The target is a BrnT family toxin from Pseudomonadota: MLFEWDEHKNRINQAKHGIDFELASLVFLDPDLLSELDHRYTYLEERWKTTGLVEDGLICVGHTVENDDDEENIRLITARAASSNEARRYRINRGNERGIACVKIS

The starting nanobody, numbered sequentially along its chain, was: QLQLVESGGGLVQAGGSMRLSCAASGFKSIAPMGWHRQAPGKQRELVAKILNKYTDYDDSVKGRFTISRDNTKNTVYLQMNSLKVEDTAVYYCAAYIWIDGRLSAYWGQGTQVTVSS

Here is the predicted structure of the unmutated complex.
């Protein structure tokens, strides 16, 4: 899994939200992460929102994905504190999920 | 083909040190990676994980174990110091992959670590 971003957008996001995209990528280490399609972009591109716990804070990361030979490239677009609705959905999902699934490499 | 190959396990006396290696091949990018362990009769548990320069550890190994990564060799290491008998387990390397909204782990075959008193 590869993370990429536009560095100019990264600096803007850090100034605006206090979160740089390197820190935001840590959302993908949260076994209880919640990823949801962002339907506002359905006719432009497949965009996701991934909510997860990073350090002491729940953040929401807007990103796209590109599949390349069984690996996903994740392009970070935005990162901010999770909204109250996003936090509620995260907690509900956490109550229903049991963490990282087992995948055997062969 | 994606492969994770662990090495470096074996027998060590309590208080000793050991370094495990996990060579990753077939990965096009630097994935988030970790070490897990499974003691006999127990569930597999997280030991340490790494993404870029961020690391995190289970409380039971904090201060004794260090995870590190060599991106030029696509290899992740686990330096284990001050080993205890309770650290005896099969140690598995993992690569974490997000696919279609789900986080999954690819696993290596494991390497046995046995700590004798």
């Amino acid at each position: 899994m590869l993370f990429e971003w536009d560095e100019h957008k990264n600096r803007i996001n850090q100034a605006k939200h206090g979160i740089d995209f390197e820190l935001a990528s840590l959302v993908f280490l949260d076994p209880d992460l919640l990823s949801e399609l962002d339907h506002r972009y359905t006719y432009l591109e497949e965009r996701w929102k991934t909510t997860g716990l990073v350090e002491d804070g729940l953040i929401c990361v807007g990103h796209t994905v590109e599949n390349d030979d069984d690996e996903e490239n994740i392009r970070l677009i935005t990162a901010r504190a999770a909204s109250s609705n996003e936090a509620r959905r995260y907690r509900i999902n956490r109550g229903n999920e049991r963490g990282i699934a087992c995948v055997k490499i062969s | 083909q994606l492969q994770l190959v662990e090495s470096g396990g074996g027998l060590v006396q309590a208080g000793g040190s050991m370094r495990l290696s996990c060579a990753a091949s077939g990965f096009k990018s630097i994935a988030p990676m970790g070490w897990h362990r499974q003691a006999p009769g127990k569930q597999r548990e997280l030991v340490a994980k790494i993404l870029n320069k961020y690391t995190d550890y289970d409380d039971s190994v904090k201060g004794r174990f260090t995870i590190s990564r060599d991106n030029t060799k696509n290899t992740v290491y686990l330096q284990m110091n001050s080993l205890k008998v309770e650290d005896t387990a099969v140690y598995y390397c993992a690569a974490y992959i997000w696919i279609d909204g789900r986080l999954s782990a690819y696993w290596g075959q494991g390497t046995q670590v046995t700590v004798s008193s």

Every structure and effect described here rests on a computed prediction of the interface, not on measurement.

The first step was Trp98Tyr + Leu103His + Ala105Pro, all in CDR3. Trp98 lay among target residues including Phe28, Leu33, Trp48 and Ile74, Leu103 touched target Leu33, and Ala105 made backbone hydrogen bonds to target Ala101 and Val103. Predicted binding was far weaker, with no reliable pose. Proline cannot donate a backbone hydrogen bond, which makes it a suspect, though any of the three could have contributed.

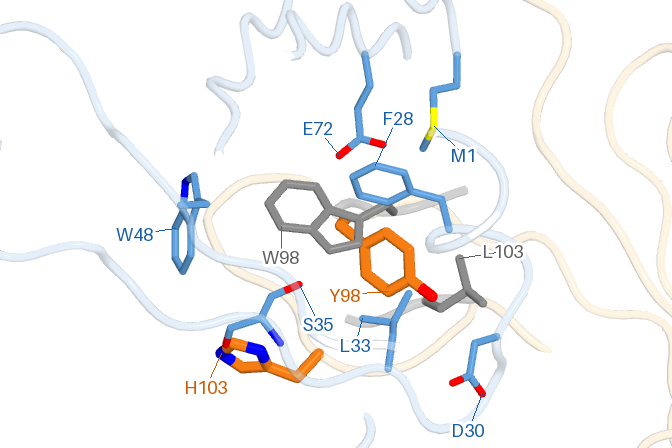
Trp98Tyr and Leu103His near target Phe28, Leu33 and Trp48, with old side chains gray, new ones orange and target residues blue. Dashes in these pictures mark polar contacts in a single prediction; the discussion ignores those that don't recur across predictions.

Gly26Lys + Asp100Leu + Gly101Ile was also made on the starting design. Gly26 in CDR1 grazed target Glu71; in CDR3, Asp100 sat near the like-charged target Glu72, and Gly101 brushed target Leu33, Ser35 and Trp48. This was a much poorer predicted binder and could not be placed with confidence. Any relief of charge repulsion was apparently outweighed, perhaps by the loss of two flexible glycines.

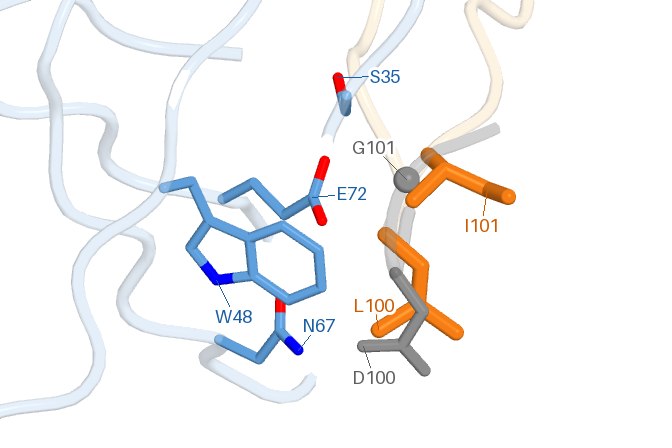
Gly101Ile and Asp100Leu with target Ser35, Trp48, Asn67 and Glu72.

Lys28Tyr changed a CDR1 residue that rested against target Glu71 and hydrogen-bonded to it through the backbone. The mutation was expected to hurt, and the pose became uncertain. A bulky, neutral ring may suit this acidic target loop poorly.

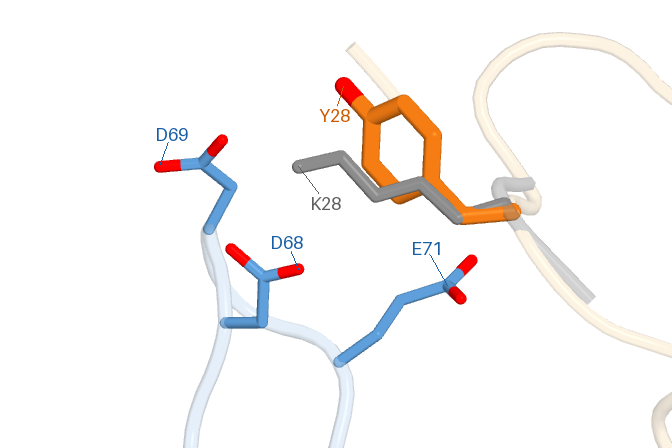
Lys28Tyr, overlaid on the earlier pose, beside target Asp68, Asp69 and Glu71.

Ser104Pro altered a CDR3 residue in light contact with target Ile100, Ala101 and Val103. The variant was predicted to bind worse and had no dependable pose. Since the serine touched so little, the likelier cost was proline's restriction of the loop backbone.

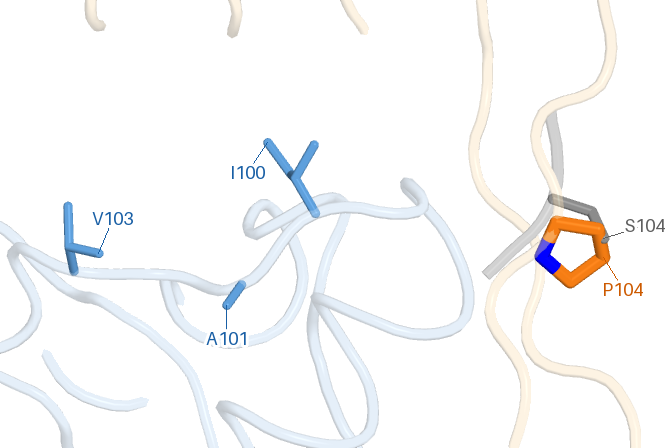
Ser104Pro beside target Ile100, Ala101 and Val103.

Next came Pro32Ala + Lys49Ile + Tyr106His, one mutation in each CDR. Pro32 lay against target Met1, Phe3 and Leu29, Lys49 hydrogen-bonded to the backbone of that leucine, and Tyr106 touched target Val103 and Ile105. Together they were expected to reduce affinity sharply, and no clear pose emerged. Isoleucine cannot make lysine's side-chain hydrogen bond and alanine offers less surface, but their separate costs are unknown.

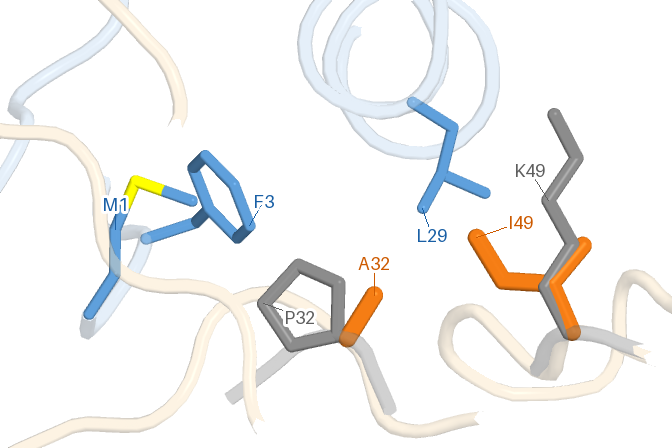
Pro32Ala and Lys49Ile, overlaid on the earlier pose, with target Met1, Phe3 and Leu29.

Gly101Asn changed only the CDR3 glycine that skimmed target Leu33, Ser35 and Trp48. Predicted binding was much weaker and the placement unreliable. This position may need a backbone shape that glycine adopts easily, or may lack room for a side chain.

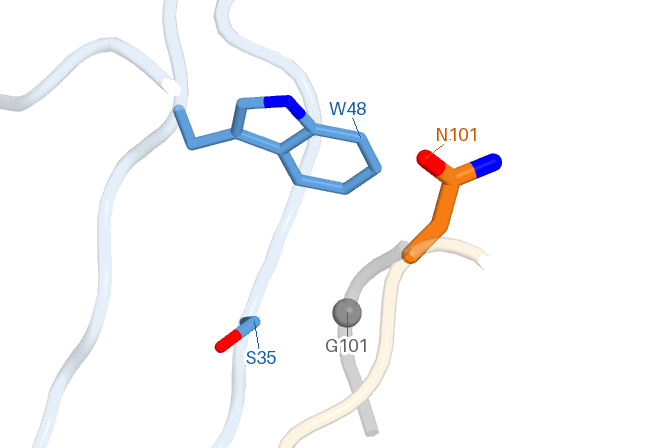
Gly101Asn next to target Ser35 and Trp48.

Lys53Tyr + Tyr54Met + Asp100Glu involved two CDR2 residues, with Lys53 just reaching target Glu22 and Tyr54 lying on target Leu26 and Leu29, as well as the CDR3 acid near target Glu72. The result was a poorer predicted binder with an uncertain pose. Removing the ring from the target's helical leucines may have mattered, and glutamate kept the negative charge.

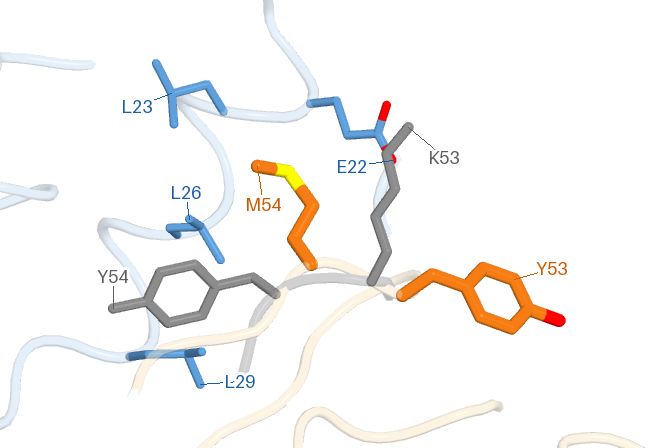
Tyr54Met and Lys53Tyr with target Glu22, Leu23, Leu26 and Leu29.

Trp98Tyr + Ser104Pro + Ala105Asp replaced the tryptophan in the target's hydrophobic pocket and two residues alongside target Ile100, Ala101 and Val103. It was predicted to bind far worse, without a trustworthy pose, so the starting design remained the current lead. Ser104Pro had already hurt alone and plausibly explained part of the loss.

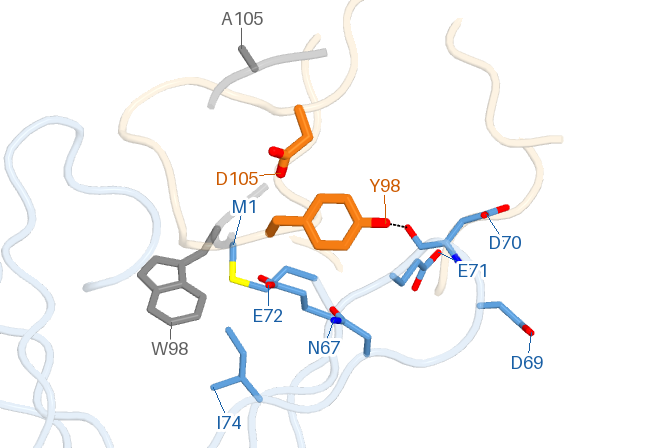
Trp98Tyr and Ala105Asp with target Met1, Asp70, Glu71, Glu72 and Ile74.

Ile99Lys changed a CDR3 residue that only grazed target Glu72. Predicted binding was stronger, and this variant became the current lead. The lysine now lay against that glutamate, where a positive charge probably suited the acidic surroundings better than a hydrocarbon did.

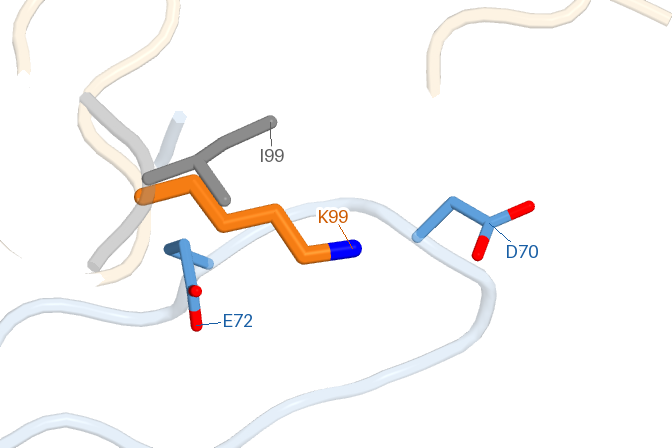
Ile99Lys beside target Asp70 and Glu72.

Ser104Pro was then made on the new lead, where the serine lightly touched target Ile100 and Ala101. Here it was expected to hurt badly, and the pose was again unreliable. Lys99 evidently could not offset the likely strain on the backbone.

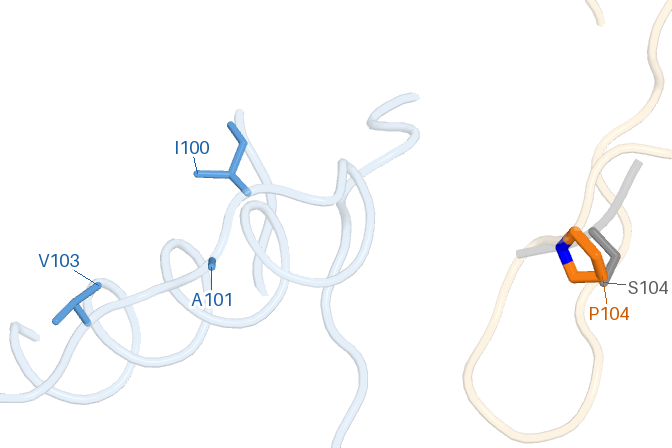
Ser104Pro with target Ile100, Ala101 and Val103.

Trp98Tyr, on its own, replaced the ring that filled the target's pocket and hydrogen-bonded to target Ser35. Predicted binding was about the same, and the mutation was not kept. Tyrosine held that bond and most of the packing, though it no longer reached target Trp48. The earlier losses involving Trp98Tyr therefore probably depended on the accompanying mutations.

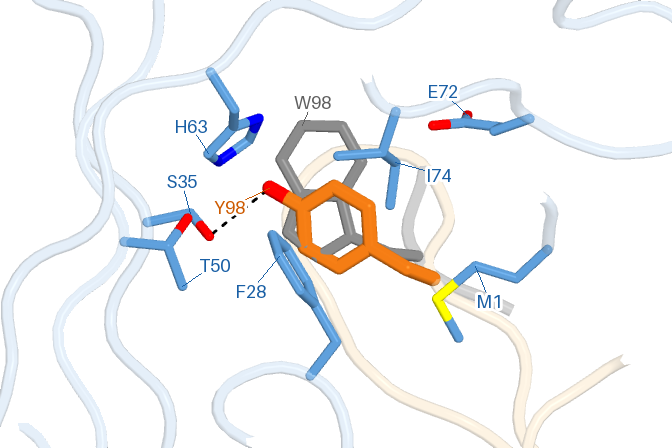
Trp98Tyr among target Met1, Phe28, Ser35, His63 and Ile74.

Ala31Met lengthened a CDR1 side chain that scarcely reached target Met1. It made no appreciable difference to predicted binding, and the current lead stood. The methionine also made only glancing contact, so its extra surface seemed to go unused.

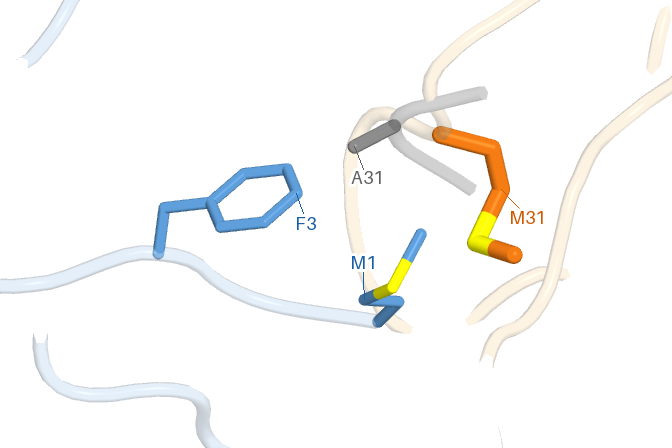
Ala31Met near target Met1 and Phe3.

Lys28Asn removed a lysine that, in the current lead, formed a salt bridge with target Asp68 and a backbone hydrogen bond to target Glu71. Expected affinity was essentially unchanged, and lysine stayed. Asparagine merely brushed target Asp69 and Glu71. The charge thus looked dispensable, suggesting that tyrosine's earlier cost came from its bulk.

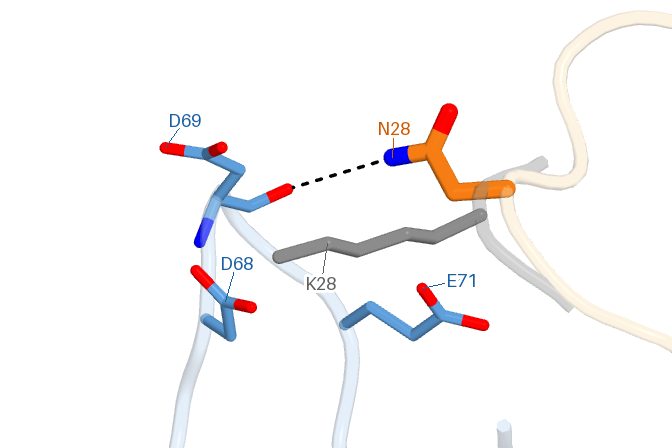
Lys28Asn beside target Asp68, Asp69 and Glu71.

Pro32Phe + Ser104Pro + Ala105Asp changed the proline resting on target Met1 and Leu29, the serine near target Ile100, and the alanine bonded to the backbone of target Ala101 and Val103. The combination was predicted to bind worse and was dropped. Phe32 settled against target Phe28 and Leu29, while neither new CDR3 residue held a steady contact. Given its history, Pro104 may have masked whatever the phenylalanine did.

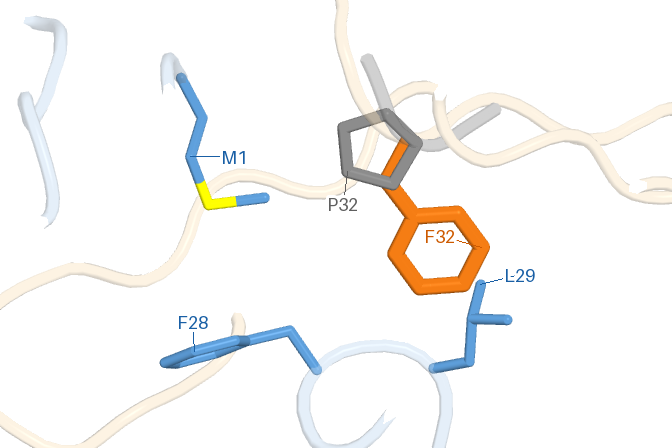
Pro32Phe with target Met1, Phe28 and Leu29.

Trp98Phe again changed the pocket residue bonded to target Ser35. Predicted binding held roughly level, so tryptophan was retained. Phenylalanine lost the hydrogen bond and the contacts with target Leu33 and Trp48, but still met target Phe28, His63, Val65 and Ile74. Aromatic packing seemed to count for more here than the bond.

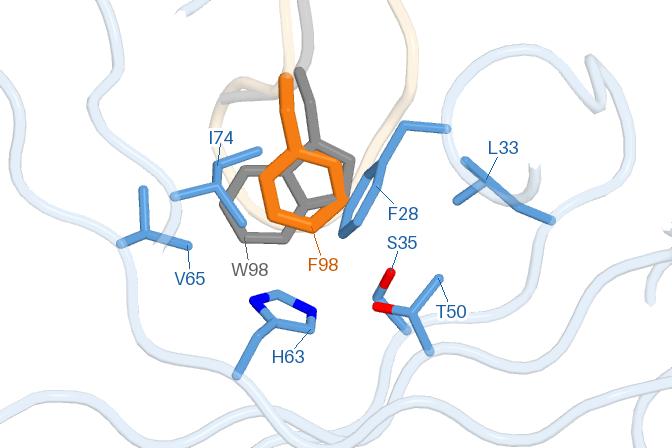
Trp98Phe among target Phe28, Ser35, His63, Val65 and Ile74.

Lys53Tyr + Gly101Tyr + Leu103Tyr followed. Lys53 grazed target Glu22, Gly101 skimmed target Ser35 and Trp48, and Leu103 touched target Leu33 and Ile100 while pairing its backbone with target Ala101. This was a far poorer predicted binder, with no credible pose. The causes cannot be separated, but the loss matched that of every other variant lacking Gly101.

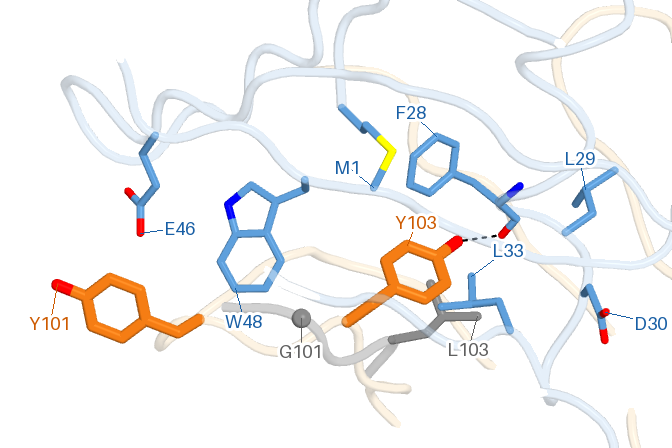
Leu103Tyr and Gly101Tyr with target Phe28, Leu29, Leu33, Glu46 and Trp48.

Pro32Phe alone replaced the CDR1 proline lying on target Met1 and Leu29. It was expected to enhance affinity and joined Lys99 in the current lead. The ring met target Phe28 and Leu29, probably covering this hydrophobic helix more fully than proline had. Elsewhere, binder Leu51 reached target Phe28 and Lys99 formed a salt bridge with target Glu72, while Lys28 lost its bridge to target Asp68.

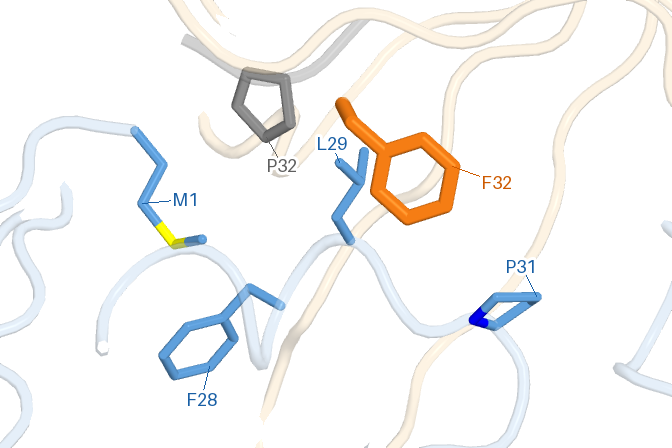
Pro32Phe beside target Met1, Phe28, Leu29 and Pro31.

Ala31Met + Ile97Val + Ser104Asp changed an alanine in faint contact with target Met1 and Phe28, plus two CDR3 residues that had no stable target contact. Predicted binding was much stronger, and all three were carried forward. Met31 nestled against target Met1, Phe3 and Phe28, binder Asn52 gained a hydrogen bond to the backbone of target Met1, and Tyr96 reached target Pro31. Methionine had been neutral beside Pro32, so Phe32 may have positioned it to pack. Val97 and Asp104 made no steady contacts but could have helped indirectly, so the credit cannot be assigned.

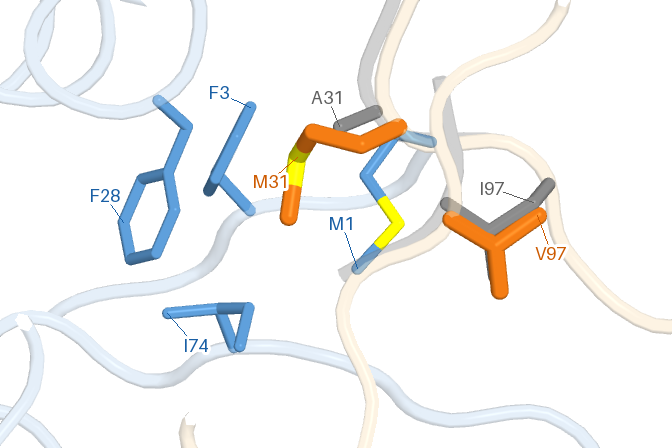
Ala31Met and Ile97Val with target Met1, Phe3, Phe28 and Ile74.

Trp98Tyr was repeated on this lead, where tryptophan still occupied the pocket and bonded to target Ser35. The variant was predicted to bind about equally well and was not adopted. Tyrosine kept the bond but lost touch with target Trp48 and Val65, again suggesting that a smaller aromatic ring sufficed.

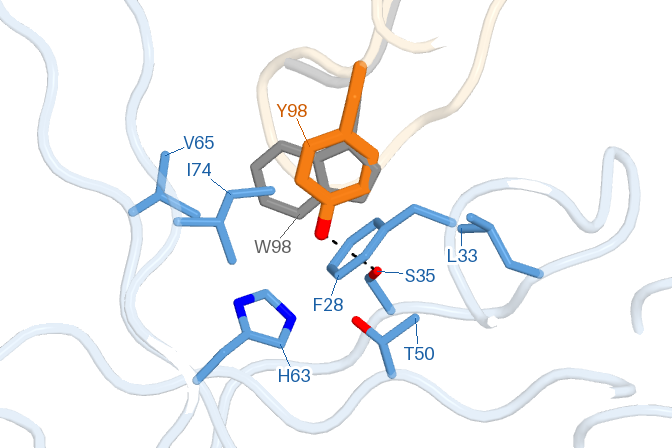
Trp98Tyr among target Phe28, Leu33, Ser35, His63 and Ile74.

The best design overall carried Ala31Met + Pro32Phe + Ile97Val + Ile99Lys + Ser104Asp. It was a far better predicted binder than the start, with a confidently modelled interface.

Its sequence was: QLQLVESGGGLVQAGGSMRLSCAASGFKSIMFMGWHRQAPGKQRELVAKILNKYTDYDDSVKGRFTISRDNTKNTVYLQMNSLKVEDTAVYYCAAYVWKDGRLDAYWGQGTQVTVSS

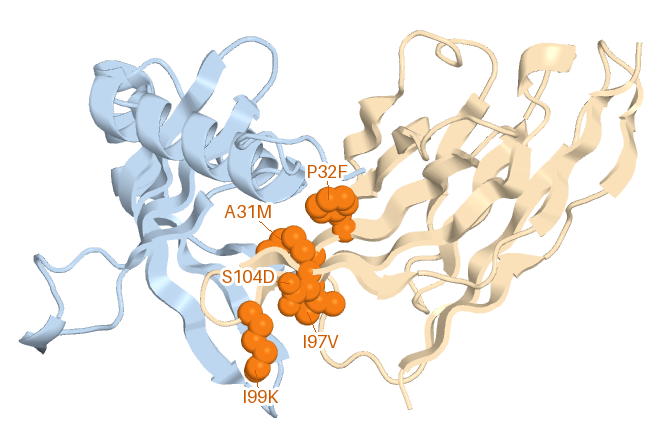
The whole final complex, with the target pale blue, the binder pale orange and the side chains that differ from the start as orange spheres.

The predictions favored hydrophobic coverage of target Met1, Phe3, Phe28 and Leu29, supplied by binder Phe32, Met31 alongside it, and Leu51. They also favored keeping an aromatic ring at binder position 98, in the pocket lined by target Phe28, His63 and Ile74, where tryptophan, tyrosine and phenylalanine served about equally. Around this core in the final model, binder Tyr96 and Leu103 covered target Pro31, Lys49 and Asn52 bonded to the target backbone, and Lys53 and Tyr54 engaged target Glu22. Lysine was preferred to isoleucine at binder position 99, although its contact with target Glu72 was not among the main ones in the final complex.

The clearest things to avoid in the binder were replacing Gly101, putting proline at 104 and putting tyrosine at 28. Changes to Lys49, Tyr54, Leu103 and Ala105 also accompanied weaker predicted binding, but only in combinations, so the case against each is less certain.